# Redesigning a minibinder against an Acinetobacter glycosyltransferase, one round at a time

The target is a glycosyltransferase from Acinetobacter, possibly one domain of the full protein.

Target sequence: MSRHSICLNMIVKNEANIIVDTLDNIRSYIDIDYVVICDTGSTDETISVIERYLAQHQLAGEVHEHTWVNFAHNRNLALAQCEGKADYVFIFDADDRFHGQFSLPEPLNEDVYELQFRSAERDFFYTRQLLFKNNGCLHWVGVLHECLVEKISL

Starting binder sequence: GEKILDPHLSSYTGHVIIGANGSEISTFEEYREFYKERIEFFKKKIEEADEEDKEIFKYFLEYYETLLRLLDEGILSKRFKILQ

Modelled complex:
Amino acid sequence: MSRHSICLNMIVKNEANIIVDTLDNIRSYIDIDYVVICDTGSTDETISVIERYLAQHQLAGEVHEHTWVNFAHNRNLALAQCEGKADYVFIFDADDRFHGQFSLPEPLNEDVYELQFRSAERDFFYTRQLLFKNNGCLHWVGVLHECLVEKISL
Amino acid sequence: GEKILDPHLSSYTGHVIIGANGSEISTFEEYREFYKERIEFFKKKIEEADEEDKEIFKYFLEYYETLLRLLDEGILSKRFKILQ
């Protein structure tokens, strides 16, 4: 029965048309215990759609609004809202999709997991740092290409 | 000064998450070799690409170059795993 809890962490802008499908897709693969979604300037119904989704599915969660600056900055603002909410943070973008077979390792014990992405249109793959311990030791760096690194202790 | 390729924008050009079903990478040397292989892959893709696709592949080239540098500087987490 002891499994690590997972906080979904997402930054979004103008995703009202797809966000429900994305949340349904994630939840068909991963048991999400808490949701933190940070809107970066939507002008459509994105926020209200997400809030209705959380209420309809009785999902614990929060929607925050932050001014867009860059990926590392905004991912760090979003990560800060996950403090104390779960054992692990799971990053997923609103337009990402799980396909095929996927299961999280049991037990989760690594600091950072990278997940593989494949481009259907361009026949290549890449990886992203998407699942990591929610222990205050990690943060995003890089204005152009955000990467997850250990915080420097002072 | 932002790059024209934005991960949010690039997802409109198509990408897919593949369920994990591959070898695990668990040591720093295995990560180093993986990032080096990714760098070489994207260098080759850039040589073959039209101008539009070059910017996509340059983004990933720079990404893996950054990861390799951070790994060598000892500031990436010591314990992480790639789920394939």

Every structure and every outcome below is computed: the changes in binding are predictions, not measurements.

## F42M and F57M

The starting design is the first parent sequence. Two phenylalanines are replaced by methionine: F42 on the binder's helix 2 and F57 on its helix 3. Both pack against F124, in a loop of the target.

Predicted binding is far weaker, so the parent sequence stays. The model no longer settles on a reliable pose, so there are no new contacts to read. Methionine is greasy but has no aromatic ring, which may matter beside the target's F124. The two replacements can't be separated here.

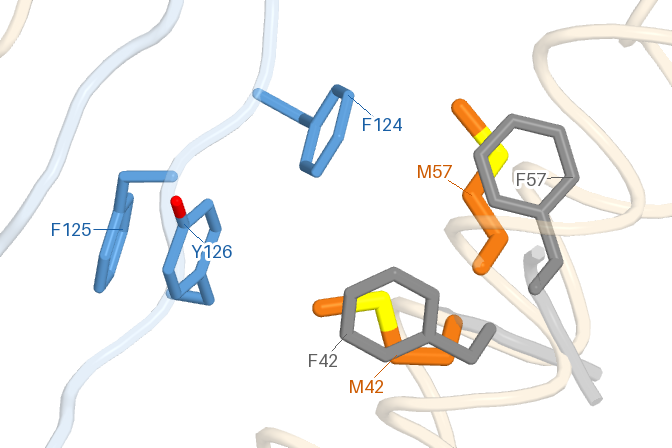
F42M and F57M near the target's F124, F125 and Y126, with the old side chains gray, the new ones orange and the target's residues blue. Here and below, any dashes link polar atoms that lie close in one sampled model; some don't hold up in repeat predictions, and the text doesn't count them.

## R38V, Y64I and L70Y

R38, on helix 2, packs on the target's F125 and hydrogen-bonds to its backbone. On helix 3, Y64 packs on the target's Y126 and hydrogen-bonds to T127, while L70 packs on C147. They become valine, isoleucine and tyrosine.

The trio is predicted to destabilize the complex severely, and the parent sequence is kept. No dependable pose emerges. Valine and isoleucine can't form side-chain hydrogen bonds, a likely part of the loss, though L70Y may contribute too.

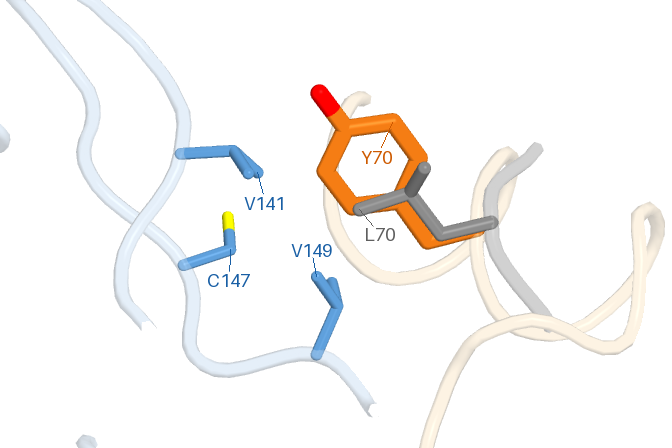
L70Y near the target's V141, C147 and V149.

## F42Y, Y63V and L67A

F42 again starts against the target's F124. On helix 3, Y63 packs on the target's H145 and C147, and L67 also packs on C147. The replacements are tyrosine, valine and alanine.

This version scores far below the parent sequence, which remains in place. Once more the predicted pose is unreliable. Valine and alanine are smaller than the residues they replace and may leave the area around the target's C147 poorly filled, but the round doesn't isolate any one change.

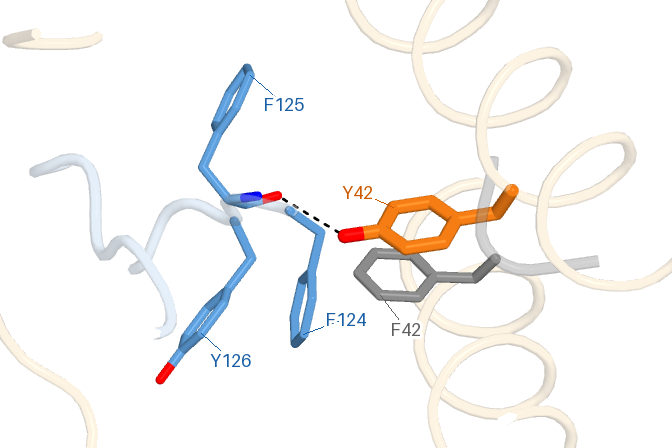
F42Y near the target's F124, F125 and Y126.

## Y64S and R79W

Y64 returns, this time replaced by serine. R79, on the binder's strand, packs on the target's D111 and sits near K133, which carries the same positive charge. It becomes tryptophan.

The predicted effect is negative, and the parent sequence is unchanged. W79 finds new neighbors in the target's V112, Q129, L138 and L148, and the binder's E52 gains a salt bridge with R122. However, S64 has no steady contact, H8 loses its packing on the target's F71, and the whole pose shifts. Serine is probably too small to replace what Y64 provides, although W79 may share the blame.

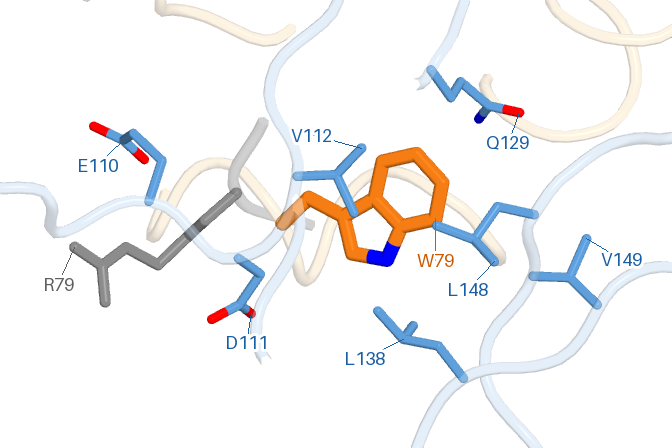
R79W near the target's E110, D111, V112, Q129, L138, L148 and V149.

## F57Y

A single replacement puts tyrosine at position 57, where phenylalanine packs on the target's F124.

Predicted binding is essentially unchanged, and the parent sequence carries on. Y57 still packs on F124, although the pose shifts somewhat. Tyrosine keeps the aromatic ring, which probably explains why so little changes.

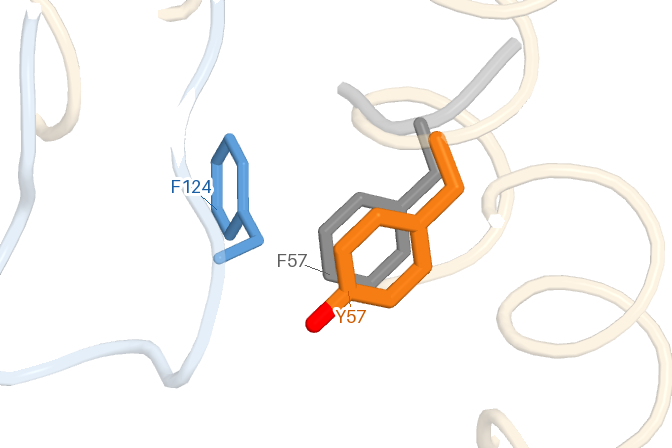
F57Y beside the target's F124.

## I18M and F42Q

I18, in a binder loop, packs on the target's R118. F42 packs on F124, as before. They become methionine and glutamine.

The pair is predicted to weaken binding greatly, so neither is carried forward. The model gives no trustworthy pose. Glutamine is polar and has no ring, a doubtful partner for the target's F124, but I18M can't be cleared of responsibility.

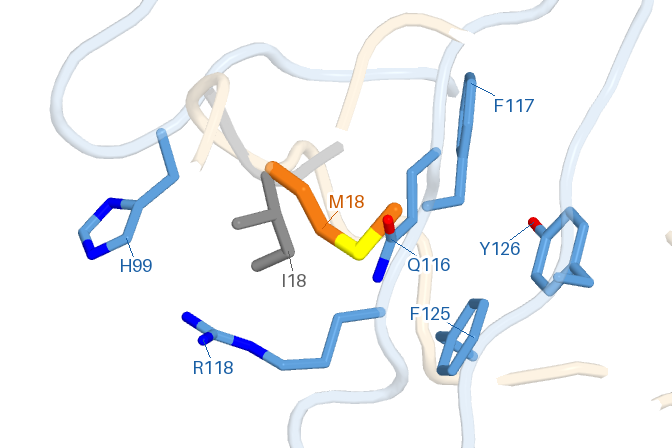
I18M near the target's H99, Q116, F117, R118, F125 and Y126.

## I75V and L83M

I75, in a loop, packs on the target's V149 and pairs backbone to backbone with E150. L83, on the binder's strand, packs on the target's P105, Y113 and L115 and pairs with the backbones of E114 and Q116. Valine and methionine take their places.

Predicted binding is stronger, and both replacements enter the parent sequence. V75 keeps its predecessor's contacts. M83 adds packing on the target's F102 but keeps only the backbone pairing with E114. Methionine's long, flexible side chain may help it reach F102, though the gain belongs to the pair.

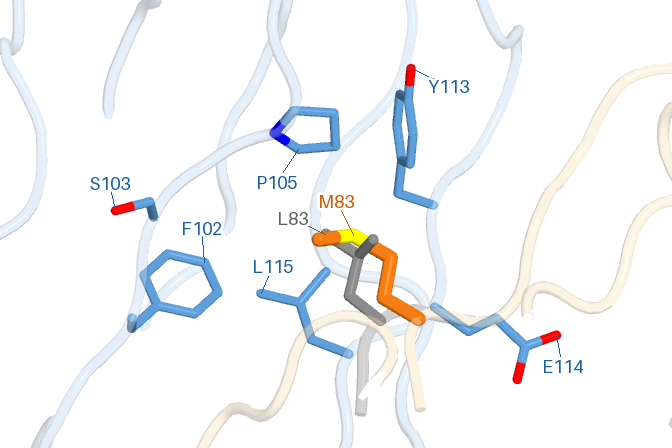
L83M near the target's F102, S103, P105, Y113, E114 and L115.

## Y35F and D53Q

Y35, on helix 2, hydrogen-bonds to the target's E114. D53, on helix 3, forms a salt bridge with R122. Phenylalanine and glutamine replace them.

The new version scores below the parent sequence, which stays. F35 only grazes E114, Q53 has no steady partner, and nearby I56 loses its packing on the target's R122. Both replacements remove a polar or charged interaction, which probably costs binding in the model; their shares are unknown.

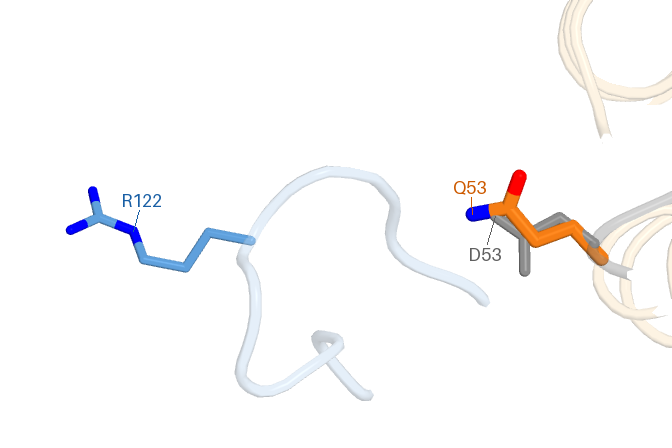
D53Q near the target's R122.

## D6G and L70V

D6, in a loop near the binder's start, has no steady target contact in the current parent sequence. L70 packs on the target's C147 and V149. They become glycine and valine.

The predicted effect is negative, and the parent sequence is retained. V70 touches the same two residues, yet the pose shifts: Y63 loses C147, V75 loses its backbone pairing with E150, and S77 loses its hydrogen bond to D111. Valine's smaller size may loosen the packing, but the contacts don't show which replacement starts the shift.

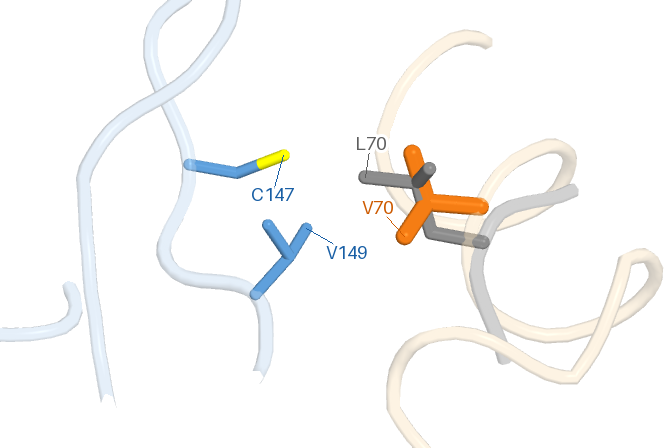
L70V near the target's C147 and V149.

## R38Q

R38 is now replaced alone, by glutamine. Arginine's side chain packs on the target's F125 and hydrogen-bonds to its backbone.

The change is predicted to destabilize the complex, so arginine stays. Q38 still packs on F125 but loses the hydrogen bond. Farther away, R79 loses bonds to the target's N109 and V112, and M83 loses its packing on L115. Glutamine is shorter than arginine, which may be why it fails to keep the bond.

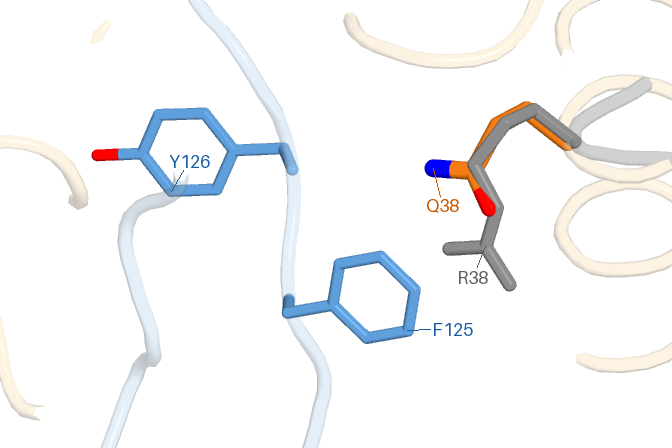
R38Q near the target's F125 and Y126.

## K3Q and Y12E

K3, in a loop near the binder's start, has no steady target contact. Y12, in another loop, packs on the target's S119, R122 and F124. Glutamine and glutamate replace them.

The prediction barely moves, and the parent sequence is kept. E12 touches nothing steadily, and M83 loses its packing on the target's L115. The contacts made by Y12 apparently contribute little, at least when K3 changes too.

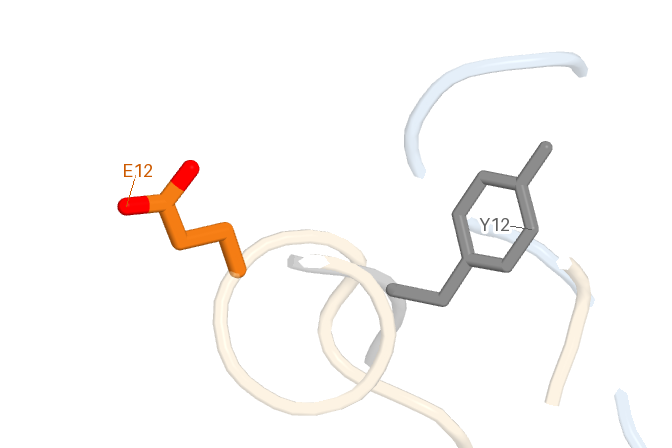
Y12E, with the old binder laid onto the new pose; no target residue is close enough to be drawn.

## Q84I

Q84, the binder's last residue, only grazes the target's Q116. Isoleucine replaces it.

The result scores above the parent sequence and becomes the new one. The backbone of I84 now hydrogen-bonds to Q116, and R79 gains a salt bridge with the target's E110. These added contacts may account for the gain, though they don't reveal why isoleucine brings them about.

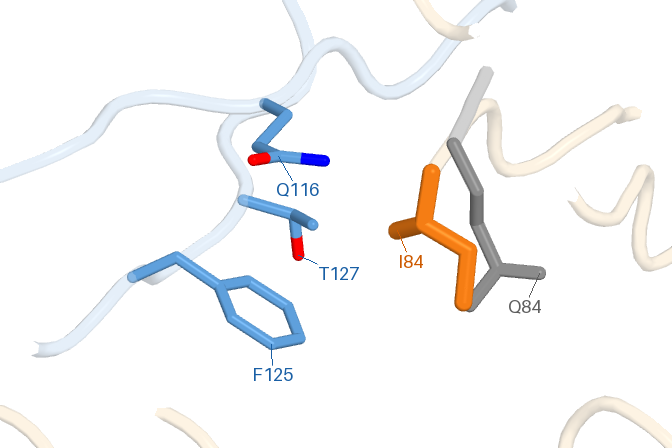
Q84I near the target's Q116, F125 and T127.

## I18V, S77P and F80M

In the current parent sequence, I18 lightly touches the target's Q101, F102 and Q116. S77, in a loop, hydrogen-bonds to D111 and packs on E150. F80, on the strand, packs on V112. They become valine, proline and methionine.

The trio is predicted to stabilize the complex, and all three are carried forward. V18 packs on the target's Q116 and R118 and pairs with the backbone of Q116. P77 packs on V112 and L138, while M80 makes only light contact. R79's backbone also gains a hydrogen bond to D111. Proline is less polar than serine, which may suit the greasy V112 and L138, but the credit is shared.

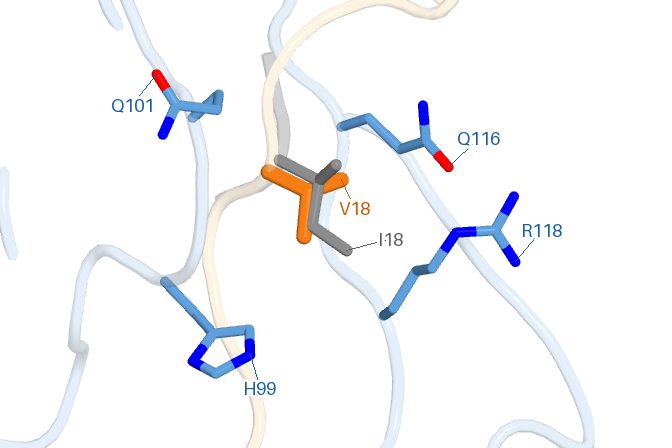
I18V near the target's H99, Q101, Q116 and R118.

## I4M, F57Y and R79N

I4 has no steady target contact, and F57 packs on the target's F124. R79 now has a salt bridge with E110, hydrogen bonds to N109 and D111, and backbone pairing with D111 and V112, while still sitting near the like-charged K133. The replacements are methionine, tyrosine and asparagine.

Predicted binding is about level, so the parent sequence stands. Y57 keeps its packing, and N79 keeps the backbone pairing and bonds to D111. Asparagine gives up the attraction to E110 but also the repulsion from K133, and the two may roughly cancel.

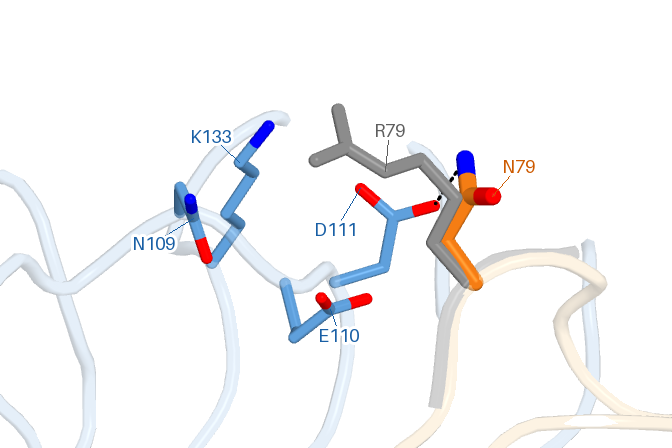
R79N near the target's N109, E110, D111 and K133.

## L76H

L76, in the loop before the strand, lightly touches the target's Q129, L148, V149 and E150. Histidine replaces it.

This single change is predicted to weaken binding drastically, and leucine remains. H76 has no steady contact. H8 gains a hydrogen bond to the target's D93, but Y35 loses E114 and R79's backbone loses its bond to D111. Histidine is more polar than leucine and may suit this spot poorly, yet the lost contacts seem too modest to explain so large a drop.

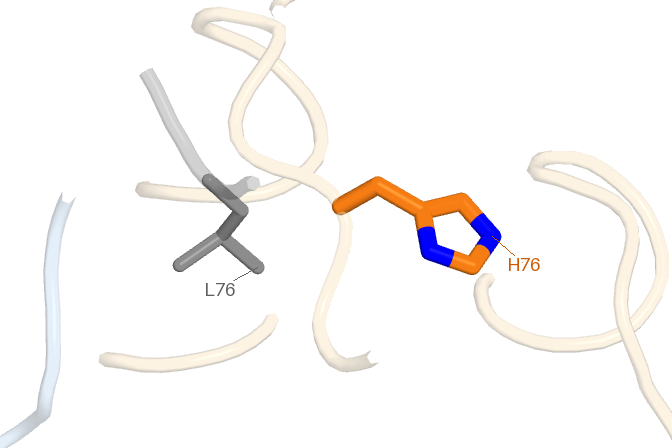
L76H, with the old binder laid onto the new pose; no target residue is close enough to be drawn.

## F42Y and R79Y

F42 packs on the target's F124, and R79 holds the same network around E110 and D111. Both become tyrosine.

The predicted change is negligible, and the parent sequence is not replaced. Y42 keeps its packing and adds a hydrogen bond to the backbone of F125. Y79 keeps its backbone pairing and its packing on D111 but loses the salt bridge, while I84 loses its bond to Q116. Gains and losses may balance.

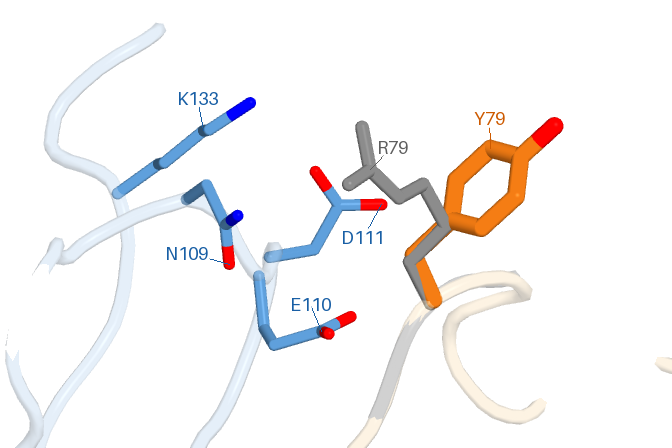
R79Y near the target's N109, E110, D111 and K133.

## The final design

The best design is the parent sequence formed by I18V, S77P and F80M on top of I75V, L83M and Q84I. Its predicted binding is far stronger than the starting design's.

Final binder sequence: GEKILDPHLSSYTGHVIVGANGSEISTFEEYREFYKERIEFFKKKIEEADEEDKEIFKYFLEYYETLLRLLDEGVLPKRMKIMI

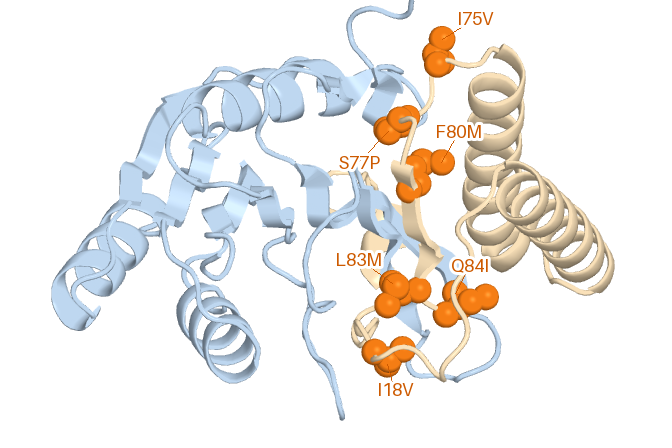
The whole final complex, with the target pale blue, the binder pale orange and the side chains that differ from the start shown as orange spheres.

## What this target wants from a binder

The predictions favor aromatic rings at positions 42 and 57, facing the target's F124. Tyrosine is tolerated at 57, and apparently at 42, although F42Y also appears in one badly scoring combination. Methionine and glutamine appear there only in combinations that score far lower.

Arginine at 38 has the clearest support, since glutamine alone weakens predicted binding. Tyrosine at 64 and leucine at 70 look worth keeping, but every test of them includes other changes. The same caution applies to Y35 with D53, and to Y63 with L67.

Along the loops and strand, valine at 18 and 75, proline at 77, and methionine at 80 and 83 are favored as groups, not individually. Isoleucine at 84 earns its place alone. Leucine at 76 should not become histidine, even though its contacts look slight. Position 79 is more forgiving than its many contacts suggest: asparagine and tyrosine roughly hold level, while tryptophan appears only in a weaker pair.

Above all, the predictions advise against giving up aromatic rings near F124 or the arginine beside F125. They also show that a contact count is a poor guide: Y12 seems dispensable, while L76 does not.